Engineer: Which surface of the target does the binder cover?

Analyst: The target is a PIN domain nuclease from a Granulicella toxin-antitoxin system. The antibody Fv covers a helix bearing both acidic and basic side chains, along with neighbouring helices, loops and strand edges. The structures are computed, and so is every verdict on binding; nothing here is measured.

Engineer: The target sequence is: MKLLLDSNVLYWSVFDREKLTAKVRELLEADQNELFVSRASLWELSAKASRGGLAMPDSSIRFLLGRVEEIGITTLPIEMSYILKSETLPYHHSDPFDRLIVAQALEEGLTILTSDSDIPRYDAPVIWR

The starting Fv, numbered sequentially along each chain, is: VH: QVQLVQSGAEVKKPGSSVKVSCKASGYNAKIYGIHWVRQAPGQGLEWMGVIYASYGMTDYNQRFKGRVTITADESTSTAYMELSSLRSEDTAVYYCARYSRRSLPFAYWGQGTLVTVSS VL: DIVMTQTPLSLSVTPGQPASISCRSSRSLQFSETTNYLHWYLQKPGQSPQLLIYKASNRDIGVPDRFSGSGSGTDFTLKISRVEAEDVGVYYCSQNFTSRRTFGQGTKLEIK

What does VL F31W do in CDR-L1?

Analyst: It is predicted to be harmless, ranking about level with the parent sequence. Phe31 lies against the target's Phe15, Ala55 and Pro57. Tryptophan keeps these and adds Met56, but the larger ring brings no advantage, so phenylalanine stays.

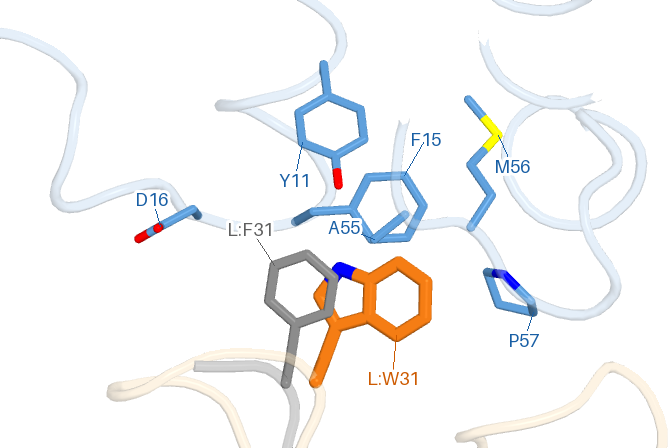
VL F31W near target Phe15, Ala55, Met56 and Pro57, with the old side chain gray, the new one orange and target residues blue. Dashes in these pictures mark polar contacts in a single prediction; only those that persist from model to model count as bonds in the text.

Engineer: And VL F31M?

Analyst: The ranking again hardly moves. Methionine trades the target's Ala55 for Met56 while holding Phe15 and Pro57. This patch seems to accept various large nonpolar side chains, aromatic or not.

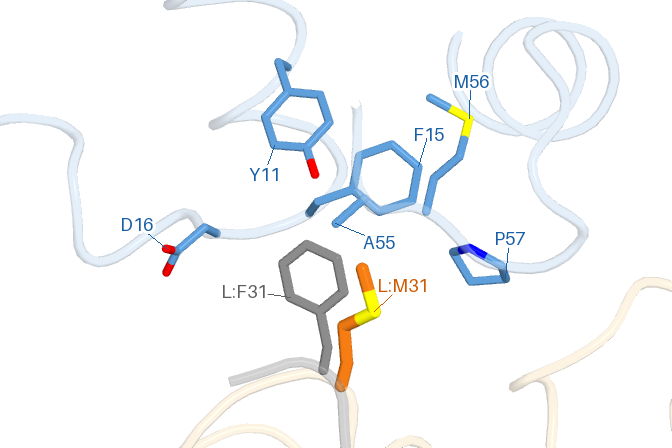
VL F31M beside target Phe15, Ala55, Met56 and Pro57.

Engineer: What about VL R101Y, in CDR-L3?

Analyst: It ranks about the same. Arginine forms a salt bridge with the target's Glu70 but sits near the like charge of Arg67. Tyrosine hydrogen-bonds to Arg67 instead, so losing both an attraction and a repulsion may even out. The change is not kept.

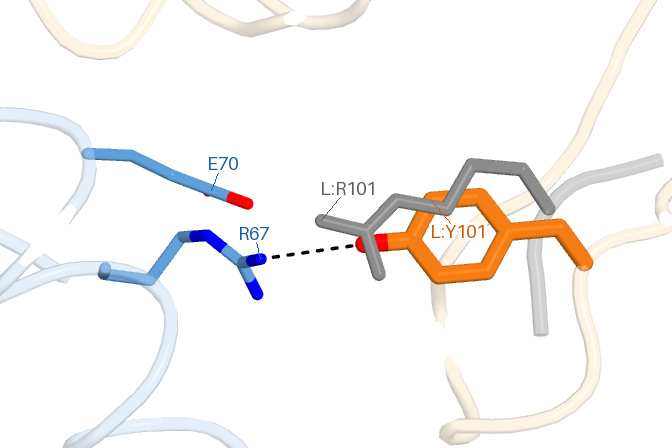
VL R101Y with target Arg67 and Glu70.

Engineer: How does VH Y99R fare in CDR-H3?

Analyst: It is predicted to be very harmful. Tyr99 rests against the target's Arg67 and Glu70, whereas the mutant cannot be placed reliably on the target. Replacing a ring with a positive charge beside Arg67 is a plausible cause, though there are no dependable new contacts to examine.

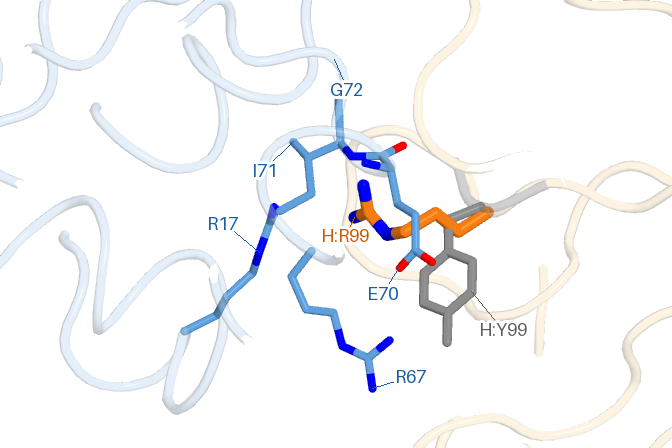
VH Y99R laid onto the parent's pose, near target Arg17, Arg67, Glu70 and Ile71.

Engineer: And VH A53R, in CDR-H2?

Analyst: This one comes out neutral and is set aside. Both residues hydrogen-bond to the target's Glu69 through their backbone, which probably explains why the side chain matters little. The arginine forms no salt bridge.

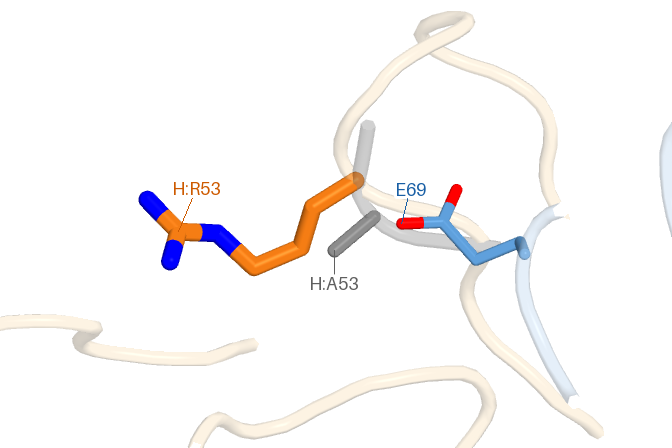
VH A53R next to target Glu69.

Engineer: What happens with VH Y32R/A53P?

Analyst: The pair is predicted to be harmless, with no gain. In CDR-H1, Tyr32 touches the target's Glu70 and Gly72, and arginine keeps only Gly72. Proline, lacking a backbone NH, loses the bond to Glu69 and just grazes it. Those contacts appear dispensable here, and the parent sequence stands.

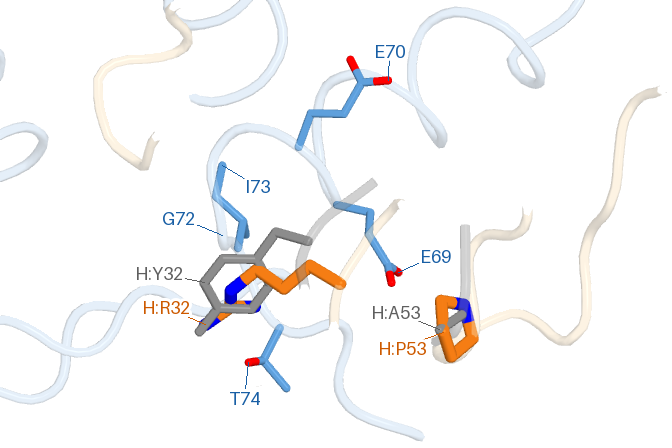
VH Y32R/A53P near target Glu69, Glu70 and Gly72.

Engineer: What about VH R101D, in CDR-H3?

Analyst: It ranks lower. Arg101 hydrogen-bonds to the target's backbone at Ala30, Asp31 and Asn33, touches Leu35, and reaches Arg17 through its own backbone. Aspartate makes no lasting contact, and the binder shifts. A short acid cannot donate bonds to backbone carbonyls as arginine does, which likely accounts for the loss.

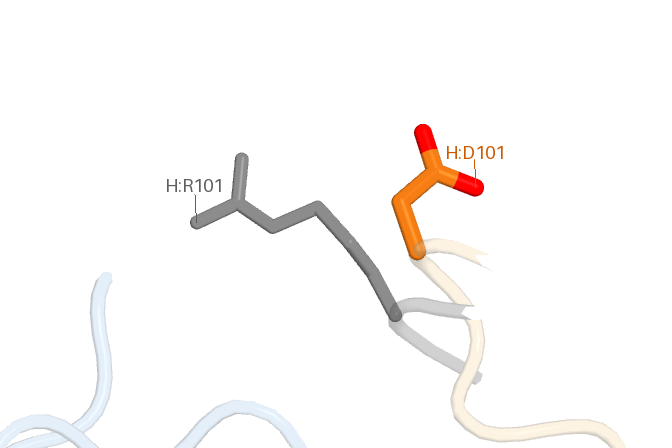
VH R101D with the old binder laid onto the new pose and no target residue close enough to draw.

Engineer: And VH S54W/VL T34D, in CDR-H2 and CDR-L1?

Analyst: Together they are predicted to be helpful, and the mutant becomes the parent sequence. Tryptophan gives up serine's side-chain bond to the target's Glu69, keeps the backbone bond, and spreads across Glu69, Gly72, Ile73 and Thr74. VL Asp34 replaces a hydrogen bond to the target's Glu18 with a like-charge encounter. The added packing looks the likelier benefit, but neither change is tested alone.

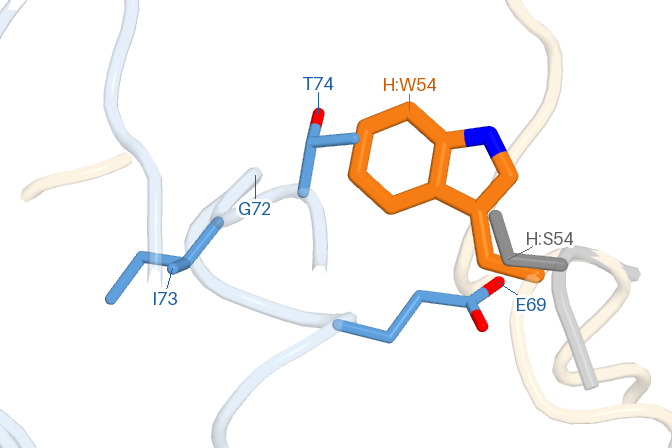
VH S54W against target Glu69, Gly72, Ile73 and Thr74.

Engineer: How does VH Y32R/Y99F compare?

Analyst: It ranks far lower. Arg32 touches the target's Glu69 and Gly72, as tyrosine does in this parent, while Phe99 keeps Glu70 and also meets Arg67. Nearby, VH Trp54 and Tyr55 lose some contacts, but little here explains so large a drop. The earlier tolerance of Y32R casts suspicion on losing the Tyr99 hydroxyl, although that was a different pairing and parent.

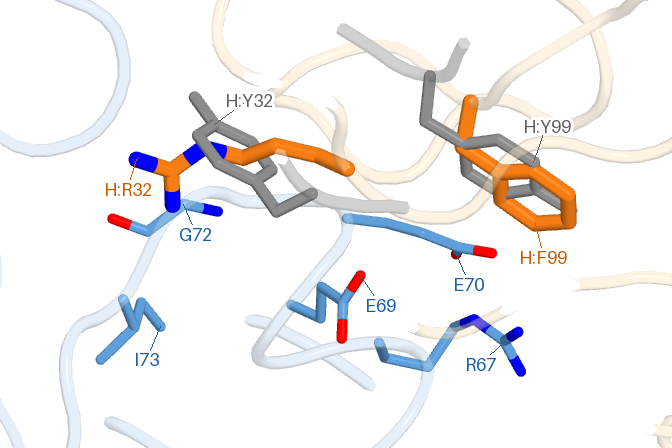
VH Y32R/Y99F near target Arg67, Glu69, Glu70 and Gly72.

Engineer: What does VL N96D do in CDR-L3?

Analyst: It ranks higher and is carried forward. Asparagine touches the target's Arg67 and bonds to it through the backbone. Aspartate keeps that bond and adds a salt bridge, so the gain plausibly comes from supplying a complementary charge with almost no change in shape. VH Gln1 and Asn28 also pick up bonds to the target's Asp31.

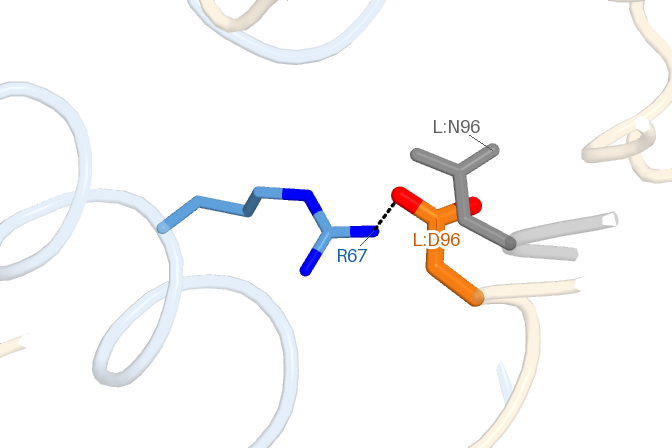
VL N96D beside target Arg67.

Engineer: What about VH G33W/Y52R?

Analyst: The combination is predicted to be harmful. Gly33 only skims the target's Glu69 and Glu70; tryptophan presses against both and bonds to the Glu69 backbone. Tyr52 covers Gly66, Glu69 and Glu70 and hydrogen-bonds to Glu70, whereas arginine forms salt bridges with both glutamates. However, VH Ala53 and Arg98 lose their bonds to this helix. Crowding may outweigh the new attractions, though neither change can be blamed alone.

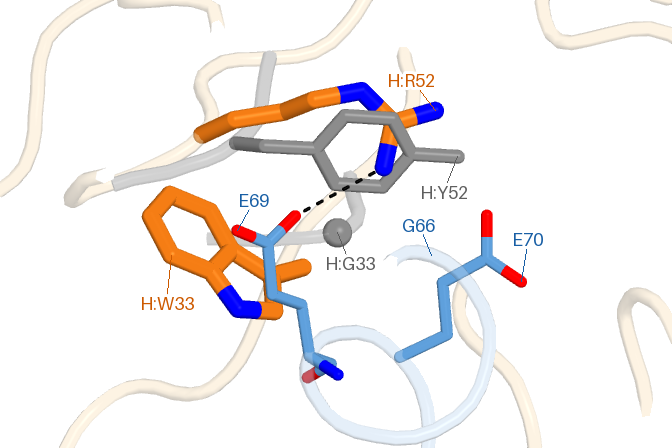
VH G33W/Y52R with target Gly66, Glu69 and Glu70.

Engineer: And VH R102F, in CDR-H3?

Analyst: It falls far lower in the ranking. Arg102 forms a salt bridge with the target's Glu29. Phenylalanine touches Arg17, Leu20, Arg25, Leu28 and Glu29 but cannot pair charges, and neighbouring VH Arg101 loses its bond to Arg17. Broader contact apparently does not replace the salt bridge.

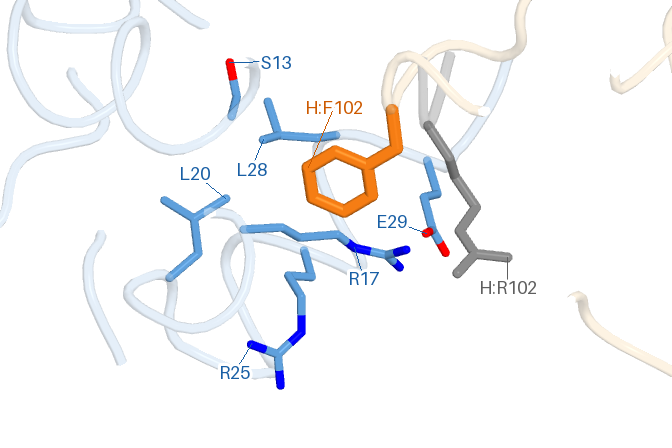
VH R102F among target Arg17, Leu20, Arg25, Leu28 and Glu29.

Engineer: How does VH Y55R fare in CDR-H2?

Analyst: It is predicted to be helpful, and it joins the parent sequence. By this stage Tyr55 has no consistent target contact, and neither does arginine, so direct contacts do not explain the gain. The loop may settle differently: VH Trp54 regains a backbone bond to the target's Glu69, and VH Gly56 and Met57 engage Arg62.

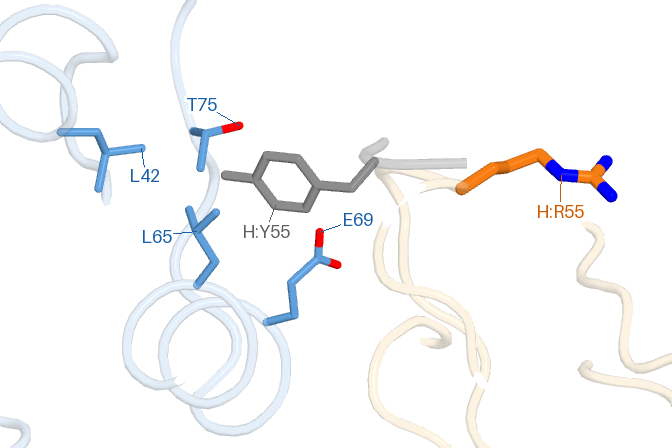
VH Y55R in the vicinity of target Leu42, Leu65, Glu69 and Thr75.

Engineer: What about VH K30R, in CDR-H1?

Analyst: The ranking is essentially unchanged, so lysine stays. Both residues touch the target's Gly72, but arginine drops lysine's hydrogen bond to Thr74, which seems to count for little.

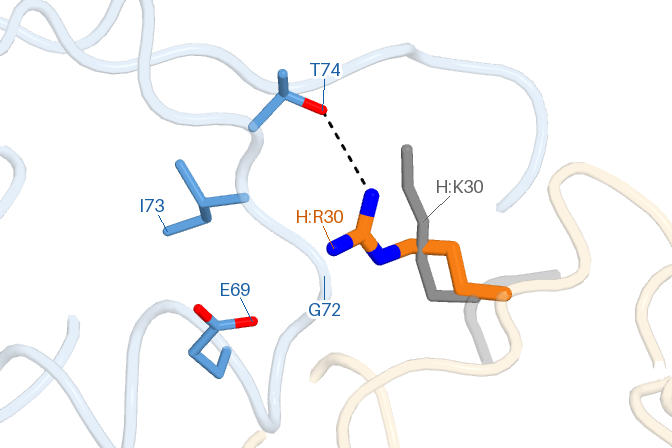
VH K30R near target Gly72 and Thr74.

Engineer: And VH W54S/VL Y37F?

Analyst: This mutant is predicted to be very harmful. The restored serine bonds to the target's Glu69 by its side chain, where tryptophan uses its backbone. In CDR-L1, Phe37 keeps tyrosine's contact with the target's Phe63 and adds Phe15, but lacks the hydroxyl. Elsewhere, VH Asn28 loses its bonds to the backbone from Asp31 to Asn33. The result fits a useful role for Trp54, yet Y37F could equally be responsible.

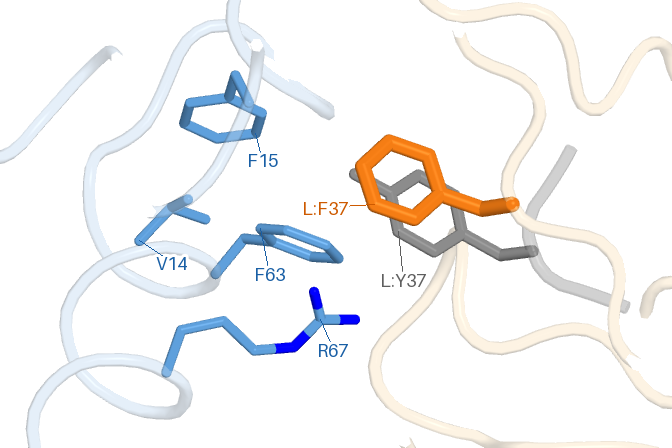
VL Y37F near target Val14, Phe15, Phe63 and Arg67.

Engineer: What does VH A53Y do?

Analyst: It is predicted to be harmless, but is not retained. Like alanine and arginine, tyrosine meets the target's Glu69 through its backbone, and the ring adds no contact.

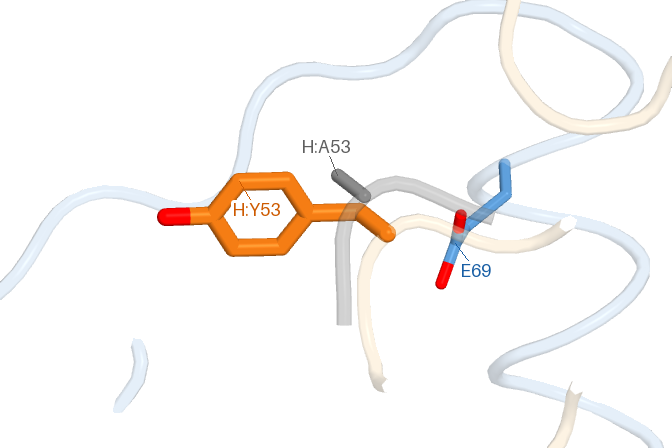
VH A53Y next to target Glu69.

Engineer: And VL R101S?

Analyst: It ranks lower. Serine loses the salt bridge to the target's Glu70 and, although the repulsion with Arg67 goes too, finds no stable partner. Since tyrosine is tolerated in the earlier parent, this position probably needs enough length to reach Arg67 or Glu70, with charge optional.

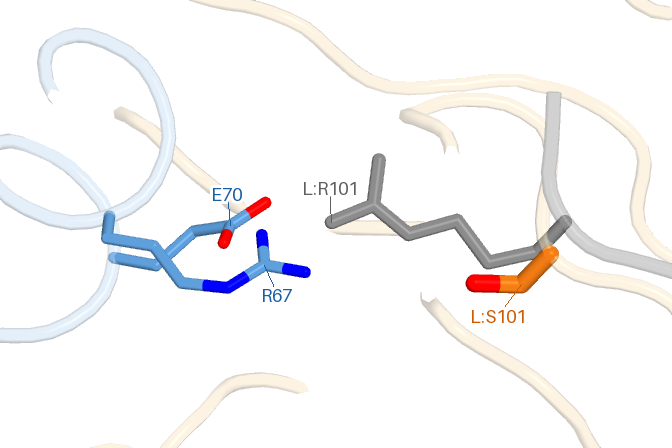
VL R101S with target Arg67 and Glu70.

Engineer: Which design is best overall?

Analyst: The one carrying VH S54W/Y55R and VL T34D/N96D. It ranks far higher than the start, with a confidently predicted interface, though real binding remains unknown.

Its sequence is: VH: QVQLVQSGAEVKKPGSSVKVSCKASGYNAKIYGIHWVRQAPGQGLEWMGVIYAWRGMTDYNQRFKGRVTITADESTSTAYMELSSLRSEDTAVYYCARYSRRSLPFAYWGQGTLVTVSS VL: DIVMTQTPLSLSVTPGQPASISCRSSRSLQFSEDTNYLHWYLQKPGQSPQLLIYKASNRDIGVPDRFSGSGSGTDFTLKISRVEAEDVGVYYCSQDFTSRRTFGQGTKLEIK

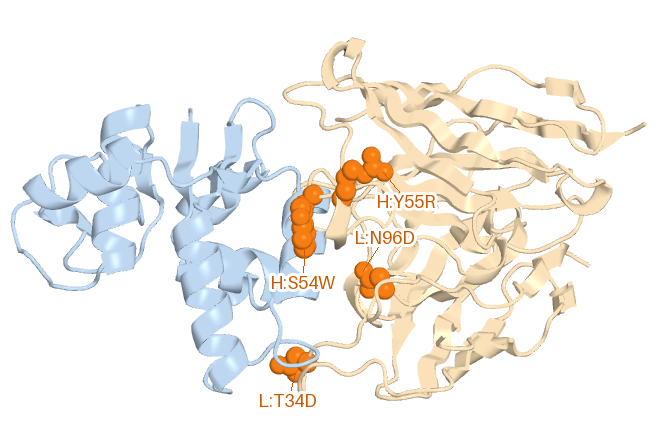
The whole final complex, with the target pale blue, the binder pale orange and side chains that differ from the start as orange spheres.

Engineer: So what does this target want from a binder?

Analyst: The predictions favor a close fit around its Arg67, Glu69 and Glu70: an acid at VL 96, tyrosine at VH 99, and a long polar side chain at VL 101. They favor arginine at VH 101 for the backbone around the target's Asn33, and at VH 102 for its Glu29. Arginine at VH 55 is preferred, perhaps indirectly, and tryptophan at VH 54 looks useful, though it is never isolated. VL 31 accepts large nonpolar residues against the target's Phe15 and Pro57, while VH 53 tolerates varied side chains.

The predictions argue against arginine at VH 99, an acid at VH 101, phenylalanine at VH 102 and a short residue at VL 101. They also disfavor the pairs VH Y32R/Y99F, VH G33W/Y52R and VH W54S/VL Y37F. Extra contacts alone do not raise the ranking when they come at the expense of well-placed polar ones.